# Side-Chain Edits at a Nanobody Interface with an *Aspergillus fumigatus* Lipid Transfer Protein

## Starting design and its placement

The target was the phosphatidylglycerol/phosphatidylinositol transfer protein of *Aspergillus fumigatus*, a protein that carries phospholipids. The binder was a nanobody, a single antibody domain that contacts its target mainly through three loops, CDR1 to CDR3. All structures and all effects on binding described here were computed with a model's interface score; nothing was measured in the laboratory.

Target sequence: MKLISTAATLFVCLAPLSASARSISFFDSTQAPIQLETFPVKGDNPLVYCSDPSGNILQIESVDLVPNPPLPGQTLSINASGNLKERVEEGAYVALEVKYGLITLIKQTADLCEQIKNVDLECPLEKGEMTLTKQVDLPSHIPPGKYNVHADVYTKDGKKITCLDAHDIEFKIRP

Starting binder sequence: QVQLQESGGGLVQAGGSLRLSCAASGNNSLSGSAGWYRQAPGKEREFVAAIIFFNLTFYADSVKGRFTISRDNAKNTVYLQMNSLKPEDTAVYYCASGGEKYWGQGTQVTVSS

Predicted starting complex, target first:
Amino acid sequence: MKLISTAATLFVCLAPLSASARSISFFDSTQAPIQLETFPVKGDNPLVYCSDPSGNILQIESVDLVPNPPLPGQTLSINASGNLKERVEEGAYVALEVKYGLITLIKQTADLCEQIKNVDLECPLEKGEMTLTKQVDLPSHIPPGKYNVHADVYTKDGKKITCLDAHDIEFKIRP
Amino acid sequence: QVQLQESGGGLVQAGGSLRLSCAASGNNSLSGSAGWYRQAPGKEREFVAAIIFFNLTFYADSVKGRFTISRDNAKNTVYLQMNSLKPEDTAVYYCASGGEKYWGQGTQVTVSS
């Protein structure tokens, strides 16, 4: 059970059940790790939620990427499912930030309904269960290094649809 | 089946500009990833620019700051705006999609001094 072992490892490393301020700390060696609340997206993927997703309009059931992490010059298969608590109409938007190391490559607001056409979806997105199965081909000339992605997604009225991060996505010169 | 057709090539003086277009057949053929490559006579084909989802773009060092790749998904078309052209930019320019799976026939760009 790959995803369970990965998630369990992270929580074990972060979770001595201590009050927030304890002298037992590992400064010298300090064995009590800082407890960090994380919200991983279920499935074989590098995604985490930015914060507690319980109030999000989009309730993701799973996202599976093959390969994970994605590789330059290879086909990426995406299988995703979830449930949309409300209909999403034209005017929904994504606040998108992509960093390459410390350099910001993109920081902009994008039209969600235009972006989802890239995966053969279109607005309005109806309330209820959703599935996505898509293959995309990545170019081989993606600069090597570590990438960070932040996507904060809203309805046109400013209600949160979801917020997703991908941290330290590494591309190498040759997969 | 994806078919790609480049246009907009021609003869231009150094320092000039050209805009190449690549039109694709089939729905959303250029929505995932697309790119531009070029081949000068007697040389290997080389990477010029790519655009992927979220309109992330990548450029060869030799064209950074002079060339801009863009895309219009409604028209299923990818563009290459080429500014400050140099004689060494002379080549046949090819559009690619599906990563590097599908290729157009190419369009000639000639930059005279």
């Amino acid at each position: 059970m790959k995803l369970i072992s990965t998630a369990a490892t992270l929580f074990v490393c972060l979770a001595p059940l201590s009050a927030s301020a304890r002298s037992i700390s590992f400064f010298d060696s300090t064995q009590a790790p800082i407890q960090l609340e994380t919200f991983p997206v279920k499935g074989d993927n590098p995604l985490v939620y930015c914060s507690d997703p319980s109030g999000n309009i989009l309730q993701i059931e799973s996202v599976d990427l093959v390969p994970n992490p994605p590789l330059p010059g290879q086909t990426l298969s995406i299988n995703a499912s979830g449930n949309l608590k409300e209909r999403v109409e034209e005017g929904a938007y994504v606040a998108l930030e992509v960093k390459y190391g410390l350099i910001t490559l993109i920081k902009q607001t994008a039209d969600l309904c235009e972006q989802i056409k890239n995966v053969d979806l279109e607005c309005p997105l109806e309330k209820g269960e959703m599935t996505l199965t898509k293959q995309v081909d990545l170019p081989s000339h993606i600069p090597p290094g570590k990438y960070n992605v932040h996507a904060d997604v809203y309805t046109k009225d400013g209600k949160k649809i979801t917020c997703l991060d991908a941290h330290d996505i590494e591309f190498k010169i040759r997969p | 089946q994806v078919q790609l057709q480049e246009s907009g090539g021609g003869l231009v003086q150094a320092g000039g500009s050209l805009r190449l277009s690549c039109a694709a057949s089939g729905n959303n053929s250029l929505s995932g990833s697309a790119g531009w490559y070029r081949q000068a006579p007697g040389k290997e084909r080389e990477f010029v620019a790519a655009i992927i989802f979220f309109n992330l773009t990548f450029y060869a060092d030799s064209v950074k700051g002079r060339f801009t790749i863009s895309r219009d998904n409604a028209k299923n078309t990818v563009y290459l705006q080429m500014n400050s052209l140099k004689p060494e930019d002379t080549a046949v320019y090819y559009c690619a999609s599906g990563g590097e799976k599908y290729w157009g026939q190419g369009t000639q760009v000639t930059v005279s001094s």

Residues are numbered sequentially along each chain, not by an antibody scheme.

In the starting model, CDR2 supplied most of the greasy contact. Binder Ala50 and Ile52 lay against target Pro139, Phe53 met Val136, Phe54 met Leu96, Leu56 reached Val98, Leu105 and Ile106, and Phe58 covered Ile142 and Pro143. The polar contacts came from elsewhere. In CDR1, the Ser33 side chain hydrogen-bonded to the backbone of target Asp137. In CDR3, Glu100 hydrogen-bonded to Ser140 and His141, and Lys101 formed a salt bridge with Asp137. Framework residues Tyr37 and Phe47 both contacted His141. Each variant below was built on the best design so far, called the template.

## Asn28His and Ser33Ile

This variant combined two CDR1 edits, Asn28His and Ser33Ile. The pair was predicted to be strongly harmful, so the template stayed as it was. Asn28 had no steady contact with the target, whereas Ser33 held the backbone of target Asp137 through a hydrogen bond. The model did not settle on a reliable placement for the variant. Isoleucine's hydrocarbon side chain cannot form that hydrogen bond, which may have contributed, but the share of each edit is unknown.

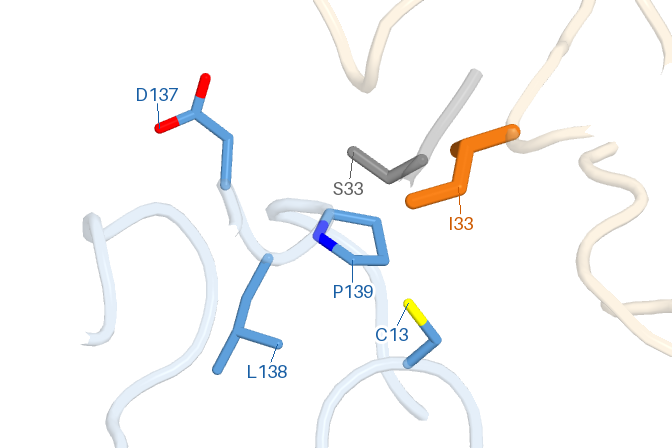
Ser33Ile in close-up, with the old side chain in gray, the new one in orange, and target residues Cys13, Asp137, Leu138 and Pro139 in blue. Dashes in these pictures mark polar contacts in a single prediction; the description keeps to bonds found in a majority of the models.

## Leu30Phe and Gly99Ala

Leu30Phe in CDR1 was paired with Gly99Ala in CDR3. Together they were predicted to be helpful, and both were carried into the template. Residue 30 had no steady target contact before or after. Gly99 had only grazed target Asp137, Leu138 and Pro139; Ala99 lay against Gly73, Gln74 and Asp137, and its backbone hydrogen-bonded with that of Leu138. The binder also shifted, and Glu100 gained a hydrogen bond to the backbone of Ser140 while losing the one to His141. The added methyl group plausibly helped residue 99 fill its site, though the benefit belongs to the pair.

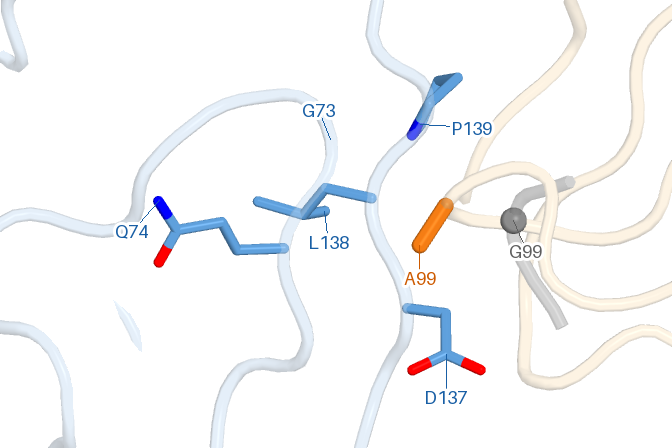
Gly99Ala in close-up, with target residues Gly73, Gln74, Asp137, Leu138 and Pro139.

## Asn55Trp and Ala99Val

The next variant carried Asn55Trp in CDR2 and Ala99Val in CDR3. It was predicted to be plainly harmful, and neither edit was kept. Trp55 gained broad contact with target Leu96, Val98 and Ile106, where Asn55 had only brushed Ile106. Elsewhere contacts were lost: Phe54 moved from Leu96 to Asn118, residue 99 lost its backbone hydrogen bond with Leu138, and Lys101 lost its hydrogen bond to Thr75. The bulk of the two new side chains may have forced this rearrangement, but the variant cannot show which one mattered more.

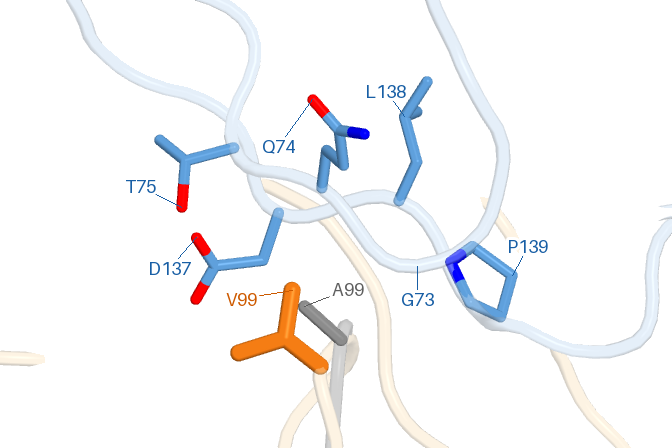
Ala99Val in close-up, with target residues Gly73, Gln74, Thr75, Asp137, Leu138 and Pro139.

## Gly32Pro and Phe54Asp

Here Gly32Pro in CDR1 was tested with Phe54Asp in CDR2. The combination was predicted to be strongly harmful and was set aside. Gly32 made no steady target contact, while Phe54 lay against target Leu96. The variant's placement could not be modelled reliably. A charged aspartate is a poor replacement for an aromatic ring beside leucine, a likely part of the problem, although proline's rigidity in CDR1 could also have contributed.

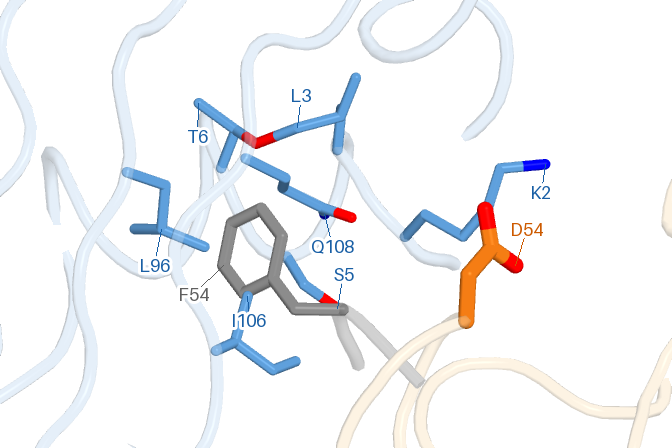
Phe54Asp in close-up, with the variant laid onto the earlier design's pose and target residues Lys2, Leu3, Ser5, Thr6, Leu96, Ile106 and Gln108.

## Ile51Tyr and Glu100Phe

Ile51Tyr in CDR2 and Glu100Phe in CDR3 were introduced together. This pair was predicted to be strongly harmful, leaving the template unchanged. Ile51 had no steady contact with the target. Glu100, in contrast, contacted target Ser140 closely and hydrogen-bonded to both its side chain and its backbone. No trustworthy arrangement emerged for the variant. Phenylalanine cannot replace glutamate's side-chain hydrogen bonds, a plausible reason for the loss, but the effect of Ile51Tyr was not separated.

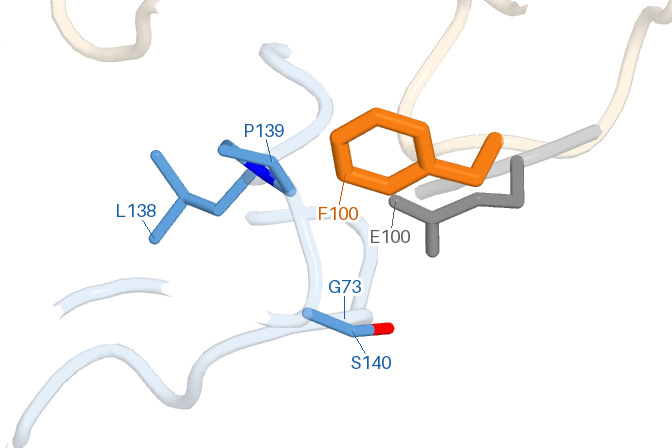
Glu100Phe in close-up, with the variant laid onto the earlier design's pose and target residues Gly73, Leu138, Pro139 and Ser140.

## Thr57Ala

A single edit, Thr57Ala, was made near the end of CDR2. It was predicted to be helpful and was carried forward. Neither threonine nor alanine had a steady target contact at this position, and no contact changed elsewhere. The modelled interface therefore does not explain the gain.

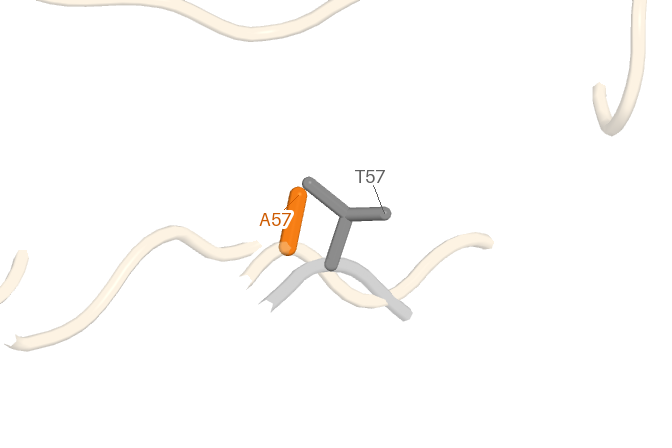
Thr57Ala in close-up, with no target residue close enough to be drawn.

## Phe53Val and Lys101Asn

This variant joined Phe53Val in CDR2 to Lys101Asn in CDR3. It was predicted to be strongly harmful, and both original residues were retained. In the template, Phe53 lay against target Val12 and Val136, while Lys101 hydrogen-bonded to Thr75 and formed a salt bridge with Asp137. Val53 touched Leu10 instead, and Asn101 only grazed Thr75. Asparagine is uncharged and cannot form the salt bridge, and valine is smaller than phenylalanine; either loss could have weakened the predicted binding.

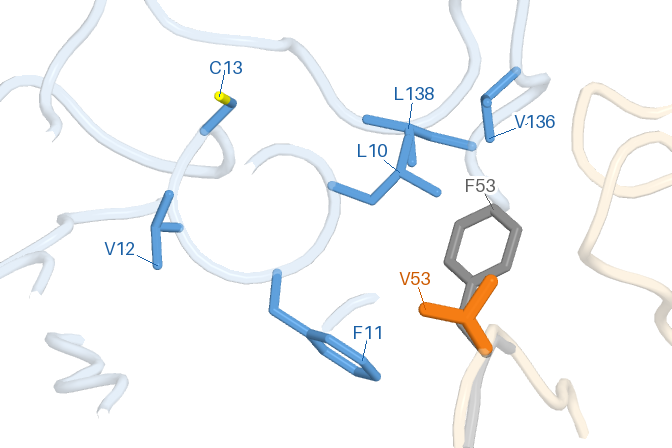
Phe53Val in close-up, with target residues Leu10, Phe11, Val12, Cys13, Val136 and Leu138.

## Gly98Leu

Gly98Leu placed a bulky side chain early in CDR3. The edit was predicted to be strongly harmful, so glycine remained in the template. Gly98 had made only slight contact with target Asp137 and Leu138, and with leucine the model gave no dependable placement. There was probably little room for a large side chain so close to the target.

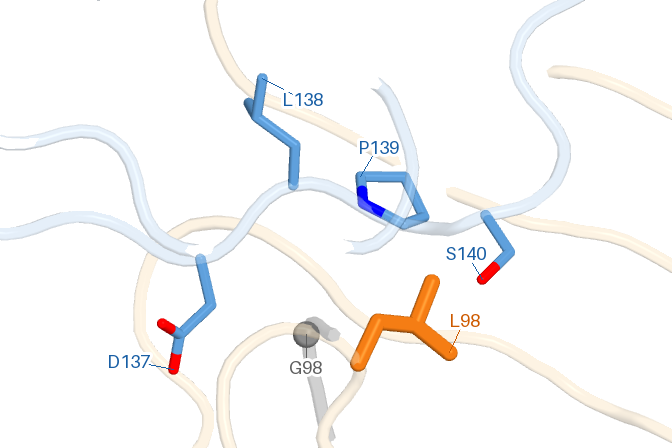
Gly98Leu in close-up, with the variant laid onto the earlier design's pose and target residues Asp137, Leu138, Pro139 and Ser140.

## Ile52Ser

In CDR2, Ile52Ser replaced a greasy side chain with a small polar one. It was predicted to be strongly harmful and was not adopted. Ser52 still touched target Pro139, as Ile52 had, but the binder shifted around it. Ala50 lost its contact with Pro139, and Phe54 lost Leu96 and Ala110. Framework residue Asn73 gained a hydrogen bond to Asn118, which did not make up for the change. Serine's smaller, polar side chain probably supported the greasy CDR2 surface less well.

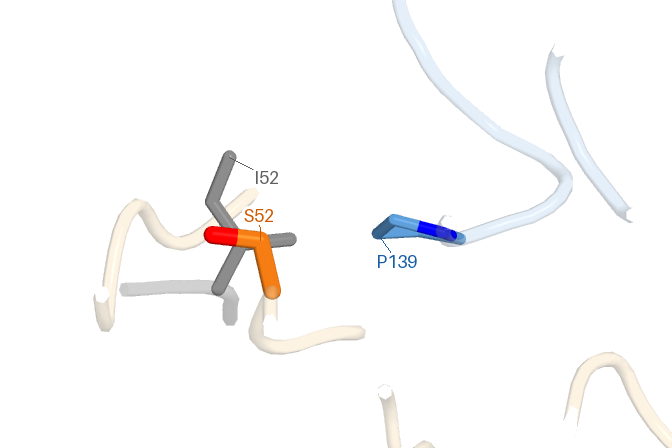
Ile52Ser in close-up, with target residue Pro139.

## Ala99Met

Ala99Met lengthened the side chain at position 99 in CDR3. This edit, made alone, was predicted to be strongly harmful, and alanine was kept. Met99 preserved contact with target Gly73, Gln74 and Asp137 and added Thr75. The binder shifted, however, and Lys101 lost both its hydrogen bond to Thr75 and its salt bridge with Asp137. The longer side chain may have displaced the neighboring lysine, so its additional contact came at a high price.

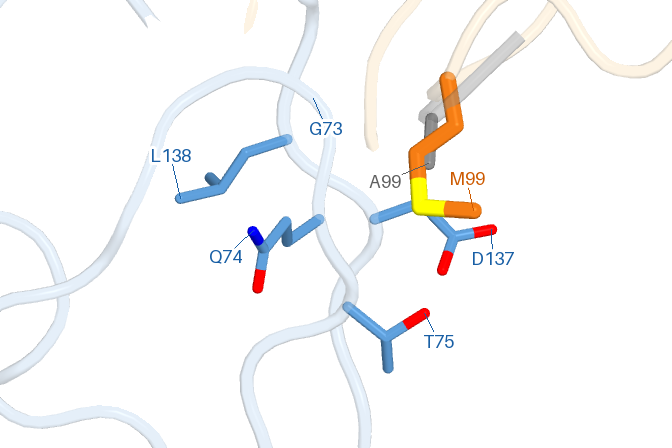
Ala99Met in close-up, with target residues Gly73, Gln74, Thr75, Asp137 and Leu138.

## Ser33Ile and Ala99Ser

Ser33Ile in CDR1 was combined with Ala99Ser in CDR3. The result was predicted to be strongly harmful, and the template did not change. Ile33 gained contact with target Val136 and kept Pro139, but the hydrogen bond from Ser33 to the backbone of Asp137 was gone. Ser99 kept Asp137 and lost Gly73 and Gln74. Loss of the polar contact at position 33 is one plausible cause; the reduced contact at position 99 is another.

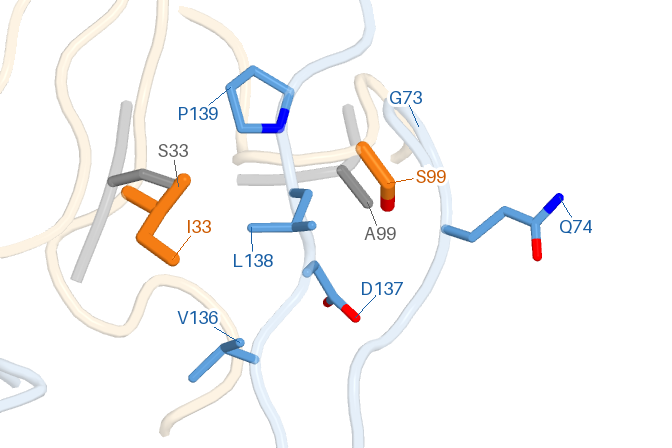
Ala99Ser and Ser33Ile in close-up, with target residues Gly73, Gln74, Val136, Asp137, Leu138 and Pro139.

## Ala50Leu and Phe54Ala

Two CDR2 edits, Ala50Leu and Phe54Ala, were made together. They were predicted to be plainly harmful and were not retained. Leu50 kept the contact with target Pro139. Phe54 had lain against Leu96, Ala110 and Gln115, with its backbone hydrogen-bonded to Gln108; Ala54 only skimmed Ile106 and Gln108. The binder also shifted, costing Ser33 its hydrogen bond to Asp137. The loss of the large ring probably left part of the greasy site uncovered, though Ala50Leu may have added to the harm.

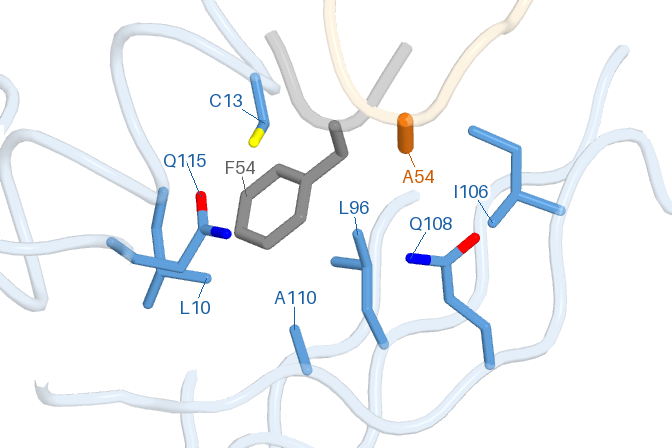
Phe54Ala in close-up, with target residues Leu10, Cys13, Leu96, Ile106, Gln108, Ala110 and Gln115.

## Phe54Tyr and Ala99Tyr

This variant put tyrosine at two positions, through Phe54Tyr in CDR2 and Ala99Tyr in CDR3. It was predicted to be strongly harmful, and the template was left alone. No reliable placement was found, so the new contacts cannot be read. Tyr54 kept an aromatic ring but added a polar hydroxyl, while Tyr99 was far larger than alanine. Either change could have been poorly tolerated, and the pair does not distinguish them.

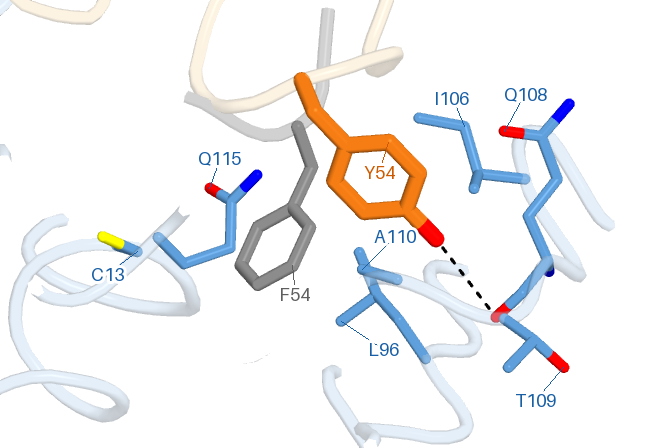
Phe54Tyr in close-up, with target residues Cys13, Leu96, Ile106, Gln108, Thr109, Ala110 and Gln115.

## Ser31Arg and Ile52Leu

Ser31Arg in CDR1 was introduced with Ile52Leu in CDR2. The pair was predicted to be helpful, and both edits entered the template. Ser31 had touched target Asp137, whereas Arg31 made no steady contact. Leu52 kept the contact with Pro139 that Ile52 had made, and Phe54 gained Val94. Leucine preserved the greasy character of position 52, which fits the result, but the contacts do not reveal how the gain was divided.

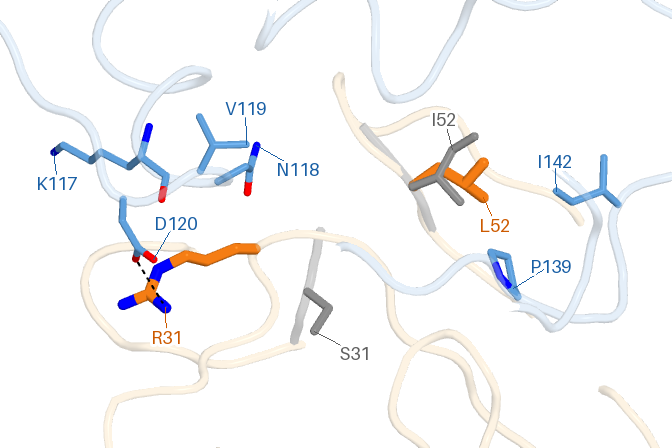
Ser31Arg and Ile52Leu in close-up, with the old binder laid onto the new pose and target residues Lys117, Asn118, Val119, Asp120, Pro139 and Ile142.

## Phe54Ile

Phe54Ile exchanged an aromatic side chain in CDR2 for a branched greasy one. The edit was predicted to be plainly harmful, and phenylalanine stayed. Phe54 had lain against target Leu14, Val94, Leu96, Ala110 and Gln115, with its backbone hydrogen-bonded to Gln108 and Gln115. Ile54 merely grazed Ile106 and Gln115, and Ala99 lost its contact with Gln74. Isoleucine is greasy but smaller and not aromatic, so it probably filled the site less completely.

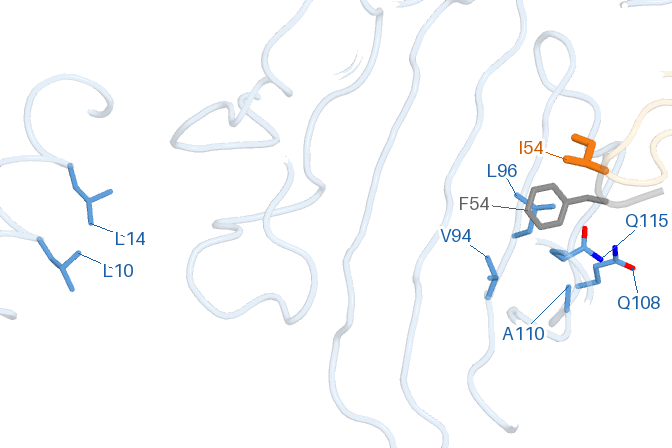
Phe54Ile in close-up, with target residues Leu10, Leu14, Val94, Leu96, Gln108, Ala110 and Gln115.

## The best design

The best design was the template that included Ser31Arg and Ile52Leu. It differed from the start by Leu30Phe, Ser31Arg, Ile52Leu, Thr57Ala and Gly99Ala, and was predicted to bind far better than the start. Confidence in its modelled interface was moderate.

Final binder sequence: QVQLQESGGGLVQAGGSLRLSCAASGNNSFRGSAGWYRQAPGKEREFVAAILFFNLAFYADSVKGRFTISRDNAKNTVYLQMNSLKPEDTAVYYCASGAEKYWGQGTQVTVSS

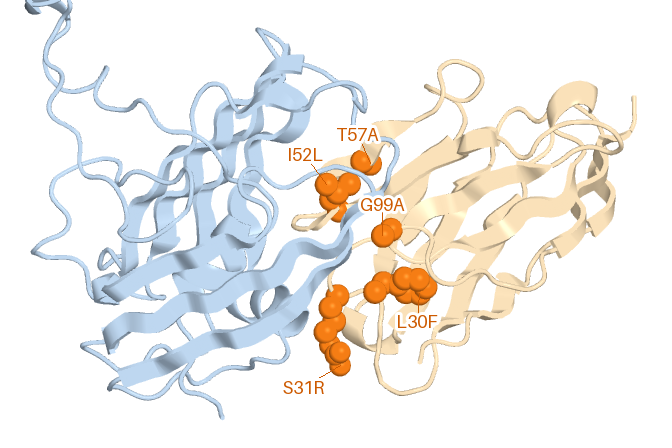
The whole final complex, with the target in pale blue, the binder in pale orange, and the side chains that differ from the start as orange spheres.

## What this target wants from a binder

The predictions favor a greasy CDR2 flanked by specific polar contacts. Position 54 was the clearest case: phenylalanine covered a site lined by target Leu14, Val94, Leu96, Ala110 and Gln115, and isoleucine alone was harmful there. Aspartate, alanine and tyrosine also failed, but each came with a second edit. Position 52, against Pro139, favored a greasy residue; serine alone was strongly harmful, while leucine belonged to a helpful pair. Phenylalanine at position 53 looked worth keeping, though valine was tested only alongside the loss of Lys101.

In CDR3, position 99 favored alanine. Methionine alone was strongly harmful, and valine, serine and tyrosine failed in pairs. Because serine is also small, size alone may not explain the preference. Gly98 should stay small, since leucine was strongly harmful by itself.

The polar contacts also deserve protection, with less certainty. Ser33 reached the backbone of target Asp137, and both variants with isoleucine there were strongly harmful, each with another edit present. Glu100 suited Ser140, and Lys101 suited Thr75 and the negative charge of Asp137, but their replacements were likewise tested only in pairs.

Away from direct contact, Thr57Ala was helpful for reasons the interface does not show. The predictions therefore favor keeping the greasy CDR2 surface and the polar contacts intact, avoiding bulk at positions 98 and 99, and not judging an edit by its new contacts alone: Trp55 and Met99 both gained contact in variants predicted to be worse.